User: What surface of aminoglycoside N(6')-acetyltransferase type 1 does this minibinder cover?

Target sequence: MDLLKIRAFEDDDILLMKTWLNKEHVMKWYEDPDAWLSEIYGRFDKFSFINHFIALYDRNPIGFCQYYICADADEHWYGNIPITGSYSIDYLIGEENYLGKGFGKAIIALLVNKVFSLDKAQRIIVFPEPENIASCKSLLANGFIFDEKNKLYCKTK

Starting binder: SEDEKLADILRDLRRIERRAGDRLTENERDILIDLIARISRRLGDTEGLEEKIAYLEERGMGKALPSLRFIYRMAKRFVKRFPDALE

Predicted starting complex, target first:
Amino acid sequence: MDLLKIRAFEDDDILLMKTWLNKEHVMKWYEDPDAWLSEIYGRFDKFSFINHFIALYDRNPIGFCQYYICADADEHWYGNIPITGSYSIDYLIGEENYLGKGFGKAIIALLVNKVFSLDKAQRIIVFPEPENIASCKSLLANGFIFDEKNKLYCKTK
Amino acid sequence: SEDEKLADILRDLRRIERRAGDRLTENERDILIDLIARISRRLGDTEGLEEKIAYLEERGMGKALPSLRFIYRMAKRFVKRFPDALE
């Protein structure tokens, strides 16, 4: 995993992202490619609160990830968890050959490091589908704890 | 179209509210009412909208349409959880 890095998303990545979003293993959990692409198209204005990245292994793009401050998302899935200091993350592996090899866990670790370097960050919360066992396990492997009351995963700084 | 997708989602979520409402956790109810109200407003479909807006305002929830990503993700989650409500 020393060869795994994330870098800021660039316009030249849009076609690759569109290709990934239309793959069956991605659509299973991420559903609508156009909904995700609309956020990328708006990343300099309406969605500027989201930080988008490409994950690279040995300089090769393999996936996408992002983080955002929950207070700016206007999403209401947090239950009784304080919105102040809460960040969330999303991550996917686009290249099928990299599935099931620990790259998802490693991408989450890189995201956690970036978010917890931010002075305002107090916790990361994630609301994956319970049936997405791979995502849930990757969160647990990164020290996230399942919050039974709120039915979400949380890692405190 | 985007509006057609939102209308289909709204229909499904309203059915879930009517047929499975007593099976919702408190958080699920908040999410469901929030989505129904915000999609209804976007589409101009005012059925029951004032009651839902009042519910959300008492709970301090926003009025703008959330991202399409969030709407579609949550709609899928509700549909998968309550398929019997859509039969």

Expert: It covers an acidic, aromatic patch: the target's helical Trp36 and Glu39, the loop from Asp74 to Trp77, Asp90 on a strand, and another loop bearing Phe127 and Glu129. Every structure and every verdict on binding here comes from computation rather than experiment. Each design is compared with the template, the best so far, and only favored designs pass their mutations on.

User: What happens with Lys5 to Arg in helix 1 and Lys63 to Arg in a loop?

Expert: The calculation has no real preference. Both mutations conserve the positive charge: Arg5 keeps the salt bridge to the target's Asp32, and Arg63, like the lysine, only grazes its Asp74.

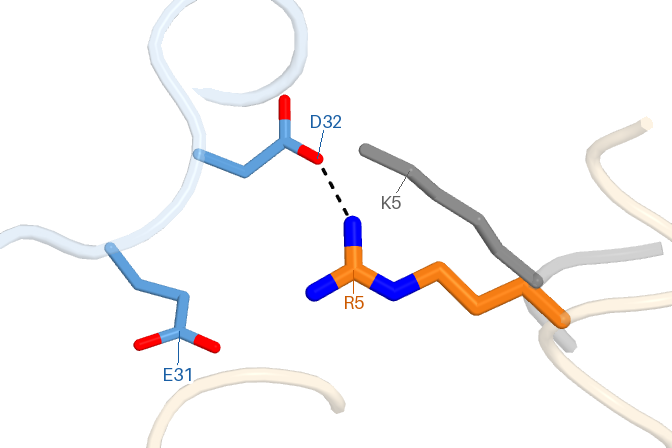
Lys5 to Arg near the target's Glu31 and Asp32, with the old side chain gray, the new one orange and target residues blue. In every panel, a dashed line is a polar contact in that particular model; the text counts only contacts that most of the models share.

User: And Arg77 to Met with Lys80 to Gln, both in helix 4?

Expert: This design is disfavored. Methionine still rests on the target's Phe127 but cannot replace arginine's hydrogen bonds to the backbone of Phe127 and Pro128. Neutral Gln80 gives up the salt bridge to the target's Glu129. Either loss could matter.

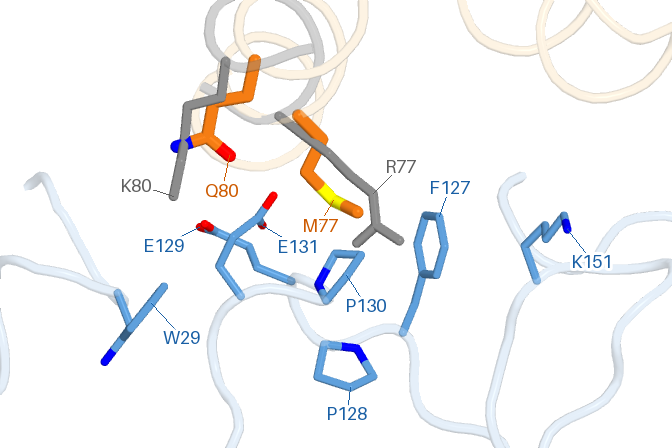
Arg77 to Met and Lys80 to Gln, with the target's Phe127, Pro128 and Glu129.

User: What about Ile31 to Leu in helix 2 and Leu68 to Gln in helix 4?

Expert: The calculation disfavors them. Ile31 packs against the target's Trp77 and Phe127, whereas leucine, branched differently, only brushes its His76. Gln68 settles against the target's Ala35, apparently without compensating.

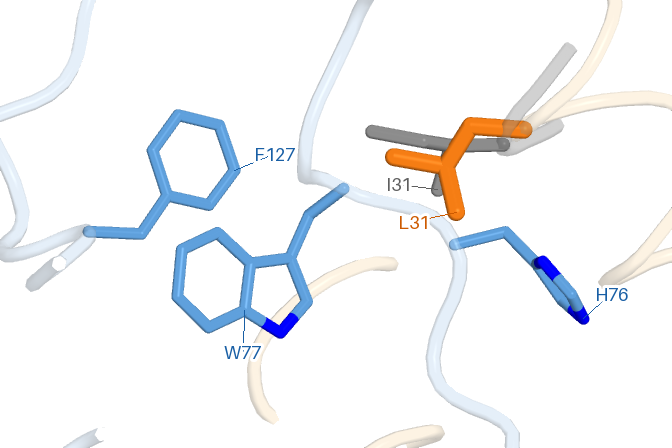
Ile31 to Leu beside the target's His76, Trp77 and Phe127.

User: How does Lys5 to Gln fare with Asp34 to Trp in helix 2?

Expert: It is strongly disfavored. Gln5 loses the salt bridge to the target's Asp32. Trp34 lies against the target's Glu75 and His76 but drops the hydrogen bond to His76, and the binder's Arg38 loses its salt bridge to Asp74. The bulky ring may disturb this loop's fit.

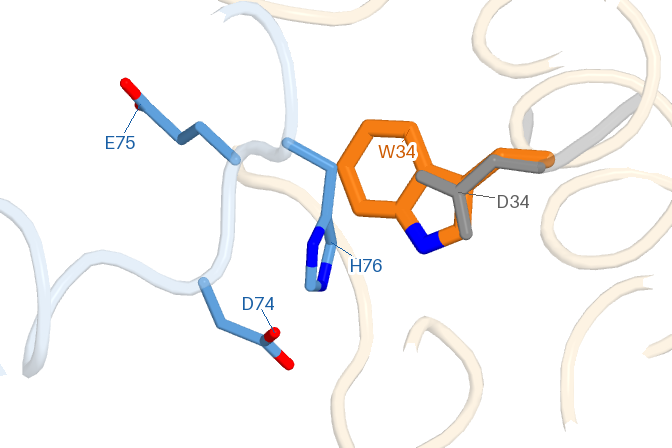
Asp34 to Trp near the target's Asp74, Glu75 and His76.

User: What does Arg69 to Phe do in helix 4?

Expert: The calculation heavily disfavors it, and finds no reliable placement for the binder. Arg69 lies against the target's Trp36 and forms salt bridges with its Glu39 and Glu75. An uncharged ring presumably cannot satisfy those acids.

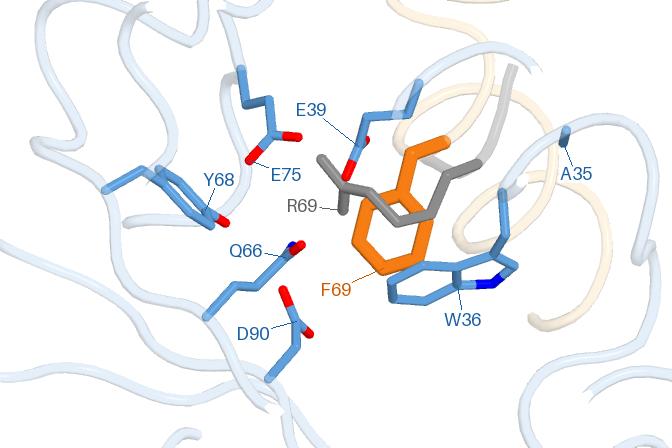
Arg69 to Phe among the target's Trp36, Glu39 and Glu75.

User: And Lys76 to Arg, in the same helix?

Expert: This mutation is favored and enters the template. Arginine keeps the hydrogen bond to the target's Lys28 backbone and the salt bridge to its Glu129, while packing on Glu31 lapses. Its broader charged group may suit these partners, though no new contact at this position explains the gain.

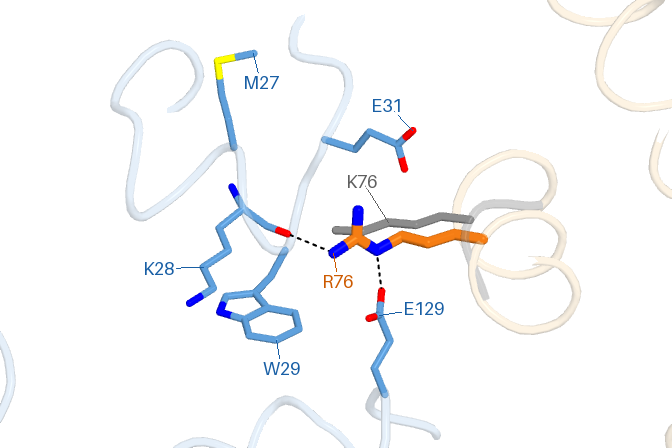
Lys76 to Arg with the target's Lys28, Glu31 and Glu129.

User: What about Arg38 to Gln in helix 2, plus Arg77 to Tyr?

Expert: The pair is strongly disfavored. Gln38 loses both the salt bridge and the backbone hydrogen bond to the target's Asp74. Tyr77 still touches the target's Phe127 but makes neither of arginine's backbone hydrogen bonds. Two positive charges also leave an acidic interface.

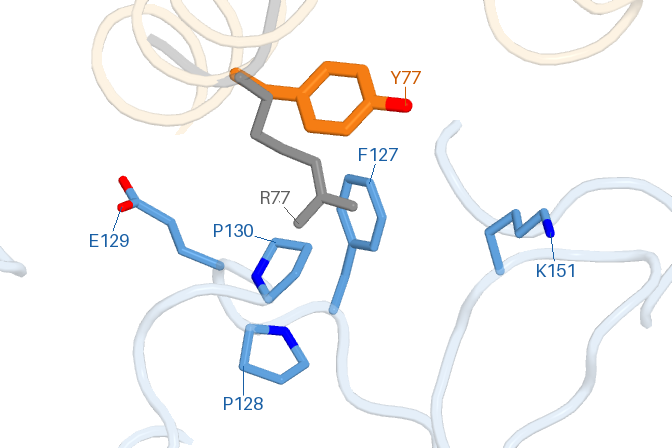
Arg77 to Tyr beside the target's Phe127, Pro128 and Glu129.

User: How does Ile31 to Ser do?

Expert: The calculation disfavors it. Serine gains a hydrogen bond to the target's His76 backbone but abandons its Trp77 and Phe127. With no other mutation present, this suggests that covering those rings is worth more than the polar bond.

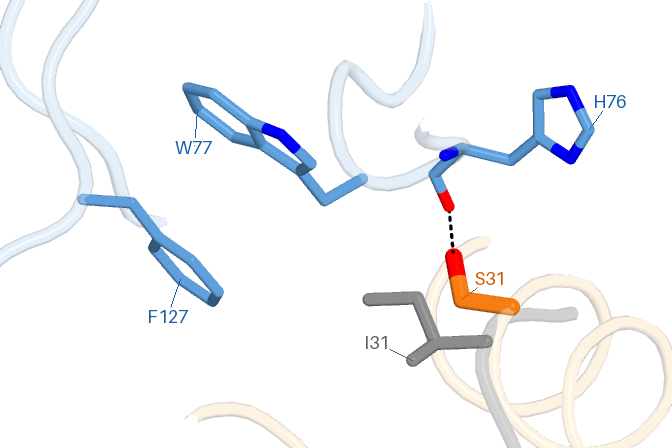
Ile31 to Ser near the target's His76, Trp77 and Phe127.

User: And Ile31 to Gln with Gly62 to Gln in the loop?

Expert: That design is heavily disfavored. Gln31 makes the same trade as serine, and Gln62 lacks glycine's backbone hydrogen bond to the target's His76. That bond also vanishes harmlessly in the Arg5 and Arg63 design, so it hardly explains the larger penalty.

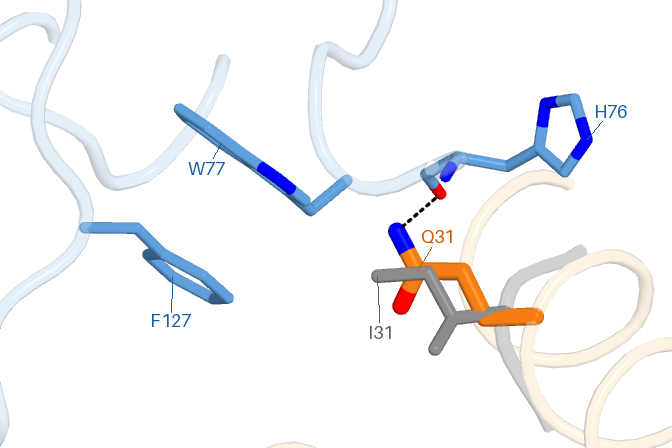
Ile31 to Gln with the target's His76, Trp77 and Phe127.

User: What comes of Arg69 to Lys and Arg77 to Glu?

Expert: The calculation strongly disfavors the combination. Lys69 keeps the salt bridge to the target's Glu39 but swaps its Glu75 for Asp90. Glu77 loses the backbone hydrogen bonds and brings negative charge near the target's Glu129, which may repel it. Lysine's own effect remains unclear.

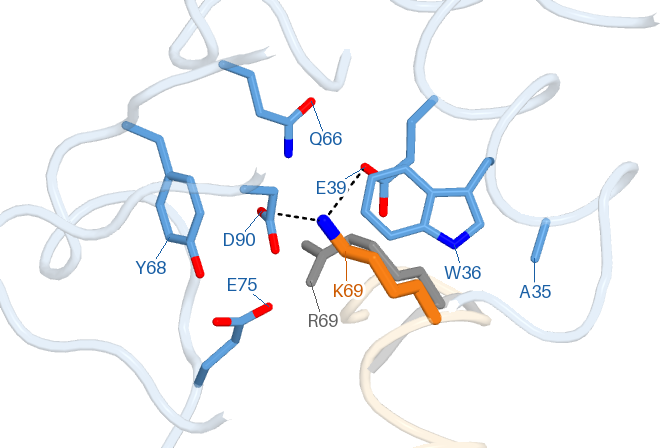
Arg69 to Lys amid the target's Trp36, Glu39, Glu75 and Asp90.

User: What if Arg38 to Gln accompanies Ser67 to Asn, just before helix 4?

Expert: The result is disfavored. Gln38 again lets go of the target's Asp74. Asn67 preserves serine's hydrogen bond to the target's Glu39, but not its packing against Phe47.

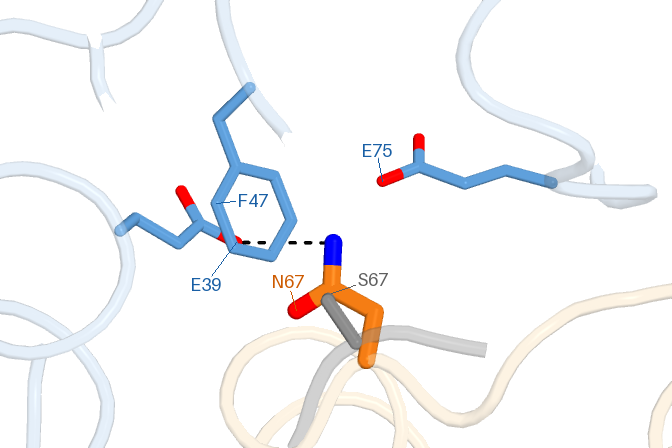
Ser67 to Asn near the target's Glu39 and Phe47.

User: And Lys5 to His with Phe70 to His in helix 4?

Expert: These are neither favored nor disfavored. His5 loses the salt bridge to the target's Asp32, suggesting that it is dispensable. The smaller ring of His70 keeps the target's Glu75 but leaves its Trp77, which the binder's Met74 now touches, perhaps in compensation.

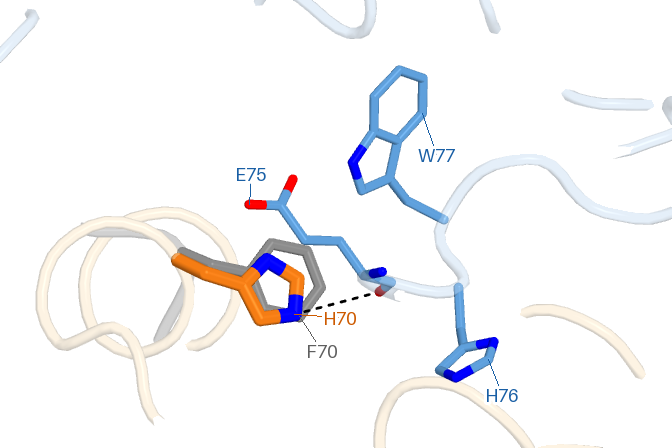
Phe70 to His beside the target's Glu75, His76 and Trp77.

User: How about Ser67 to Ala and Arg77 to Lys?

Expert: They are strongly disfavored by the calculation. Without a hydroxyl, Ala67 cannot hydrogen-bond to the target's Glu39, and it leaves Phe47 too. Lys77 bonds to the target's Phe127 backbone but misses Pro128, so charge alone may not replace arginine's forked tip.

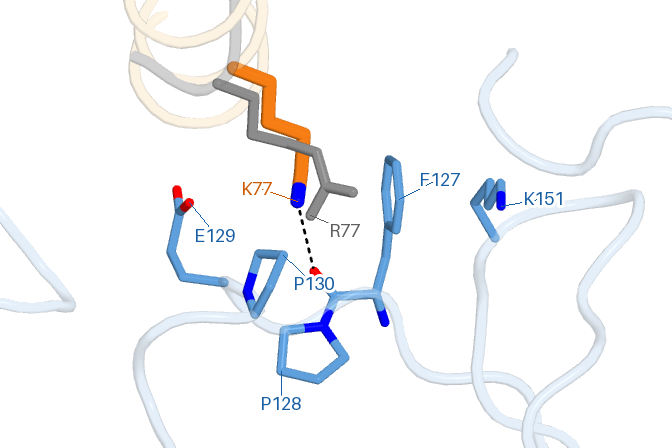
Arg77 to Lys with the target's Phe127 and Pro128.

User: What about Arg38 to Asn with Arg77 to Tyr?

Expert: The calculation heavily disfavors this pair. Short, neutral Asn38 no longer holds the target's Asp74. Tyr77 packs against the target's Phe127 and Pro130, but again supplies no backbone hydrogen bonds.

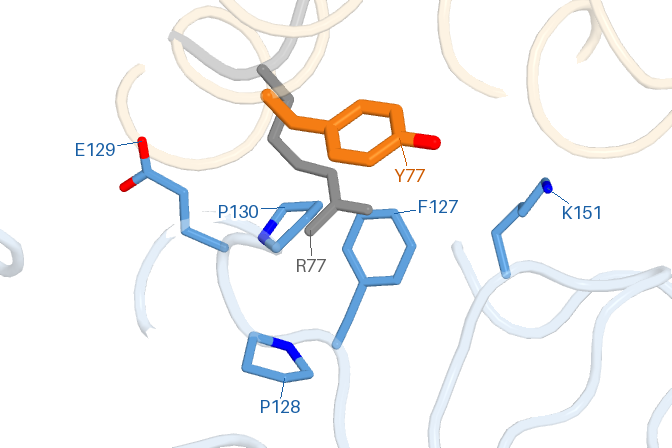
Arg77 to Tyr near the target's Phe127, Pro128 and Pro130.

User: And Asp34 to Ser with Phe70 to Tyr?

Expert: This design is favored and becomes the template. Tyr70 retains the packing on the target's Glu75 and Trp77 and adds a hydrogen bond to its His76 backbone. Ser34 only skims that histidine, but removes a negative charge near an acidic loop. Either could be responsible.

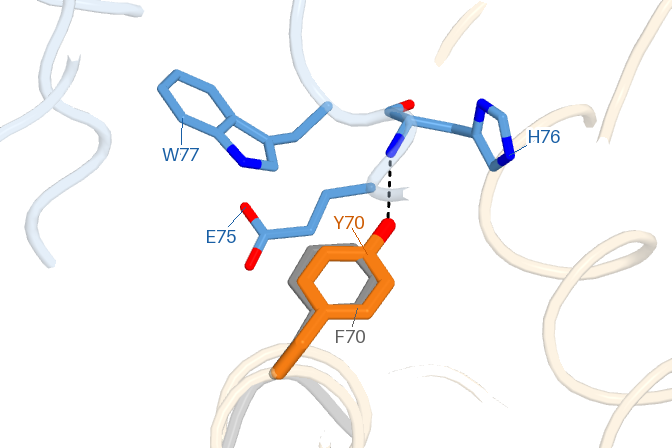
Phe70 to Tyr with the target's Glu75, His76 and Trp77.

User: What about Leu65 to Phe in the loop and Tyr72 to Gln in helix 4?

Expert: The calculation favors them, so both join the template. Gln72 gives up tyrosine's packing on the target's Ala35 but stays against its Asp32, adding a hydrogen bond. Phe65 lightly touches the target's Asp74, where leucine has no stable contact. The binder's Ser34 now hydrogen-bonds to His76, and its Lys5 gains a salt bridge to the target's Asp34. The credit cannot be divided.

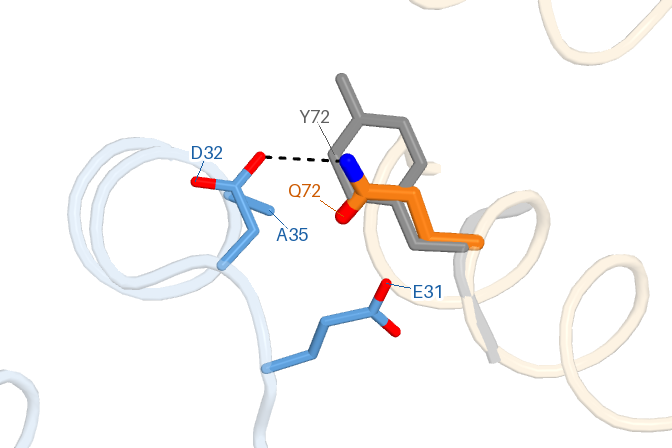
Tyr72 to Gln near the target's Asp32 and Ala35.

User: Which design is best overall?

Expert: The one carrying Ser34, Phe65, Tyr70, Gln72 and Arg76. It is strongly favored over the start, with a confidently predicted interface.

Its sequence: SEDEKLADILRDLRRIERRAGDRLTENERDILISLIARISRRLGDTEGLEEKIAYLEERGMGKAFPSLRYIQRMARRFVKRFPDALE

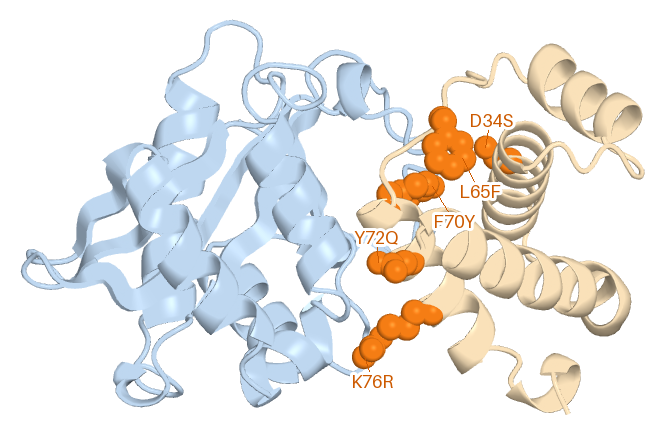
The final complex, with the target pale blue, the binder pale orange and the mutated side chains as orange spheres.

User: So what does this target want from a binder?

Expert: The predictions favor arginines along helix 4: Arg69 between the target's Glu39 and Glu75, Arg76 at its Glu129, and Arg77 against the backbone of its Phe127 and Pro128. The binder's Arg73 and Lys80 also pair with acids, though neither is tested alone. Hydrophobic Ile31 is preferred against the target's Trp77.

On evidence from paired mutations, the predictions also favor keeping the binder's Arg38 by the target's Asp74 and Ser67 by its Glu39. They favor a small Ser34 with Tyr70 at the His76 loop, and a hydrogen-bonding Gln72 together with Phe65. Binder position 5 looks tolerant.

They argue against an uncharged ring at binder position 69 and a polar residue at 31 and, less directly, against bulk at 34 or giving up arginine at 38 or 77.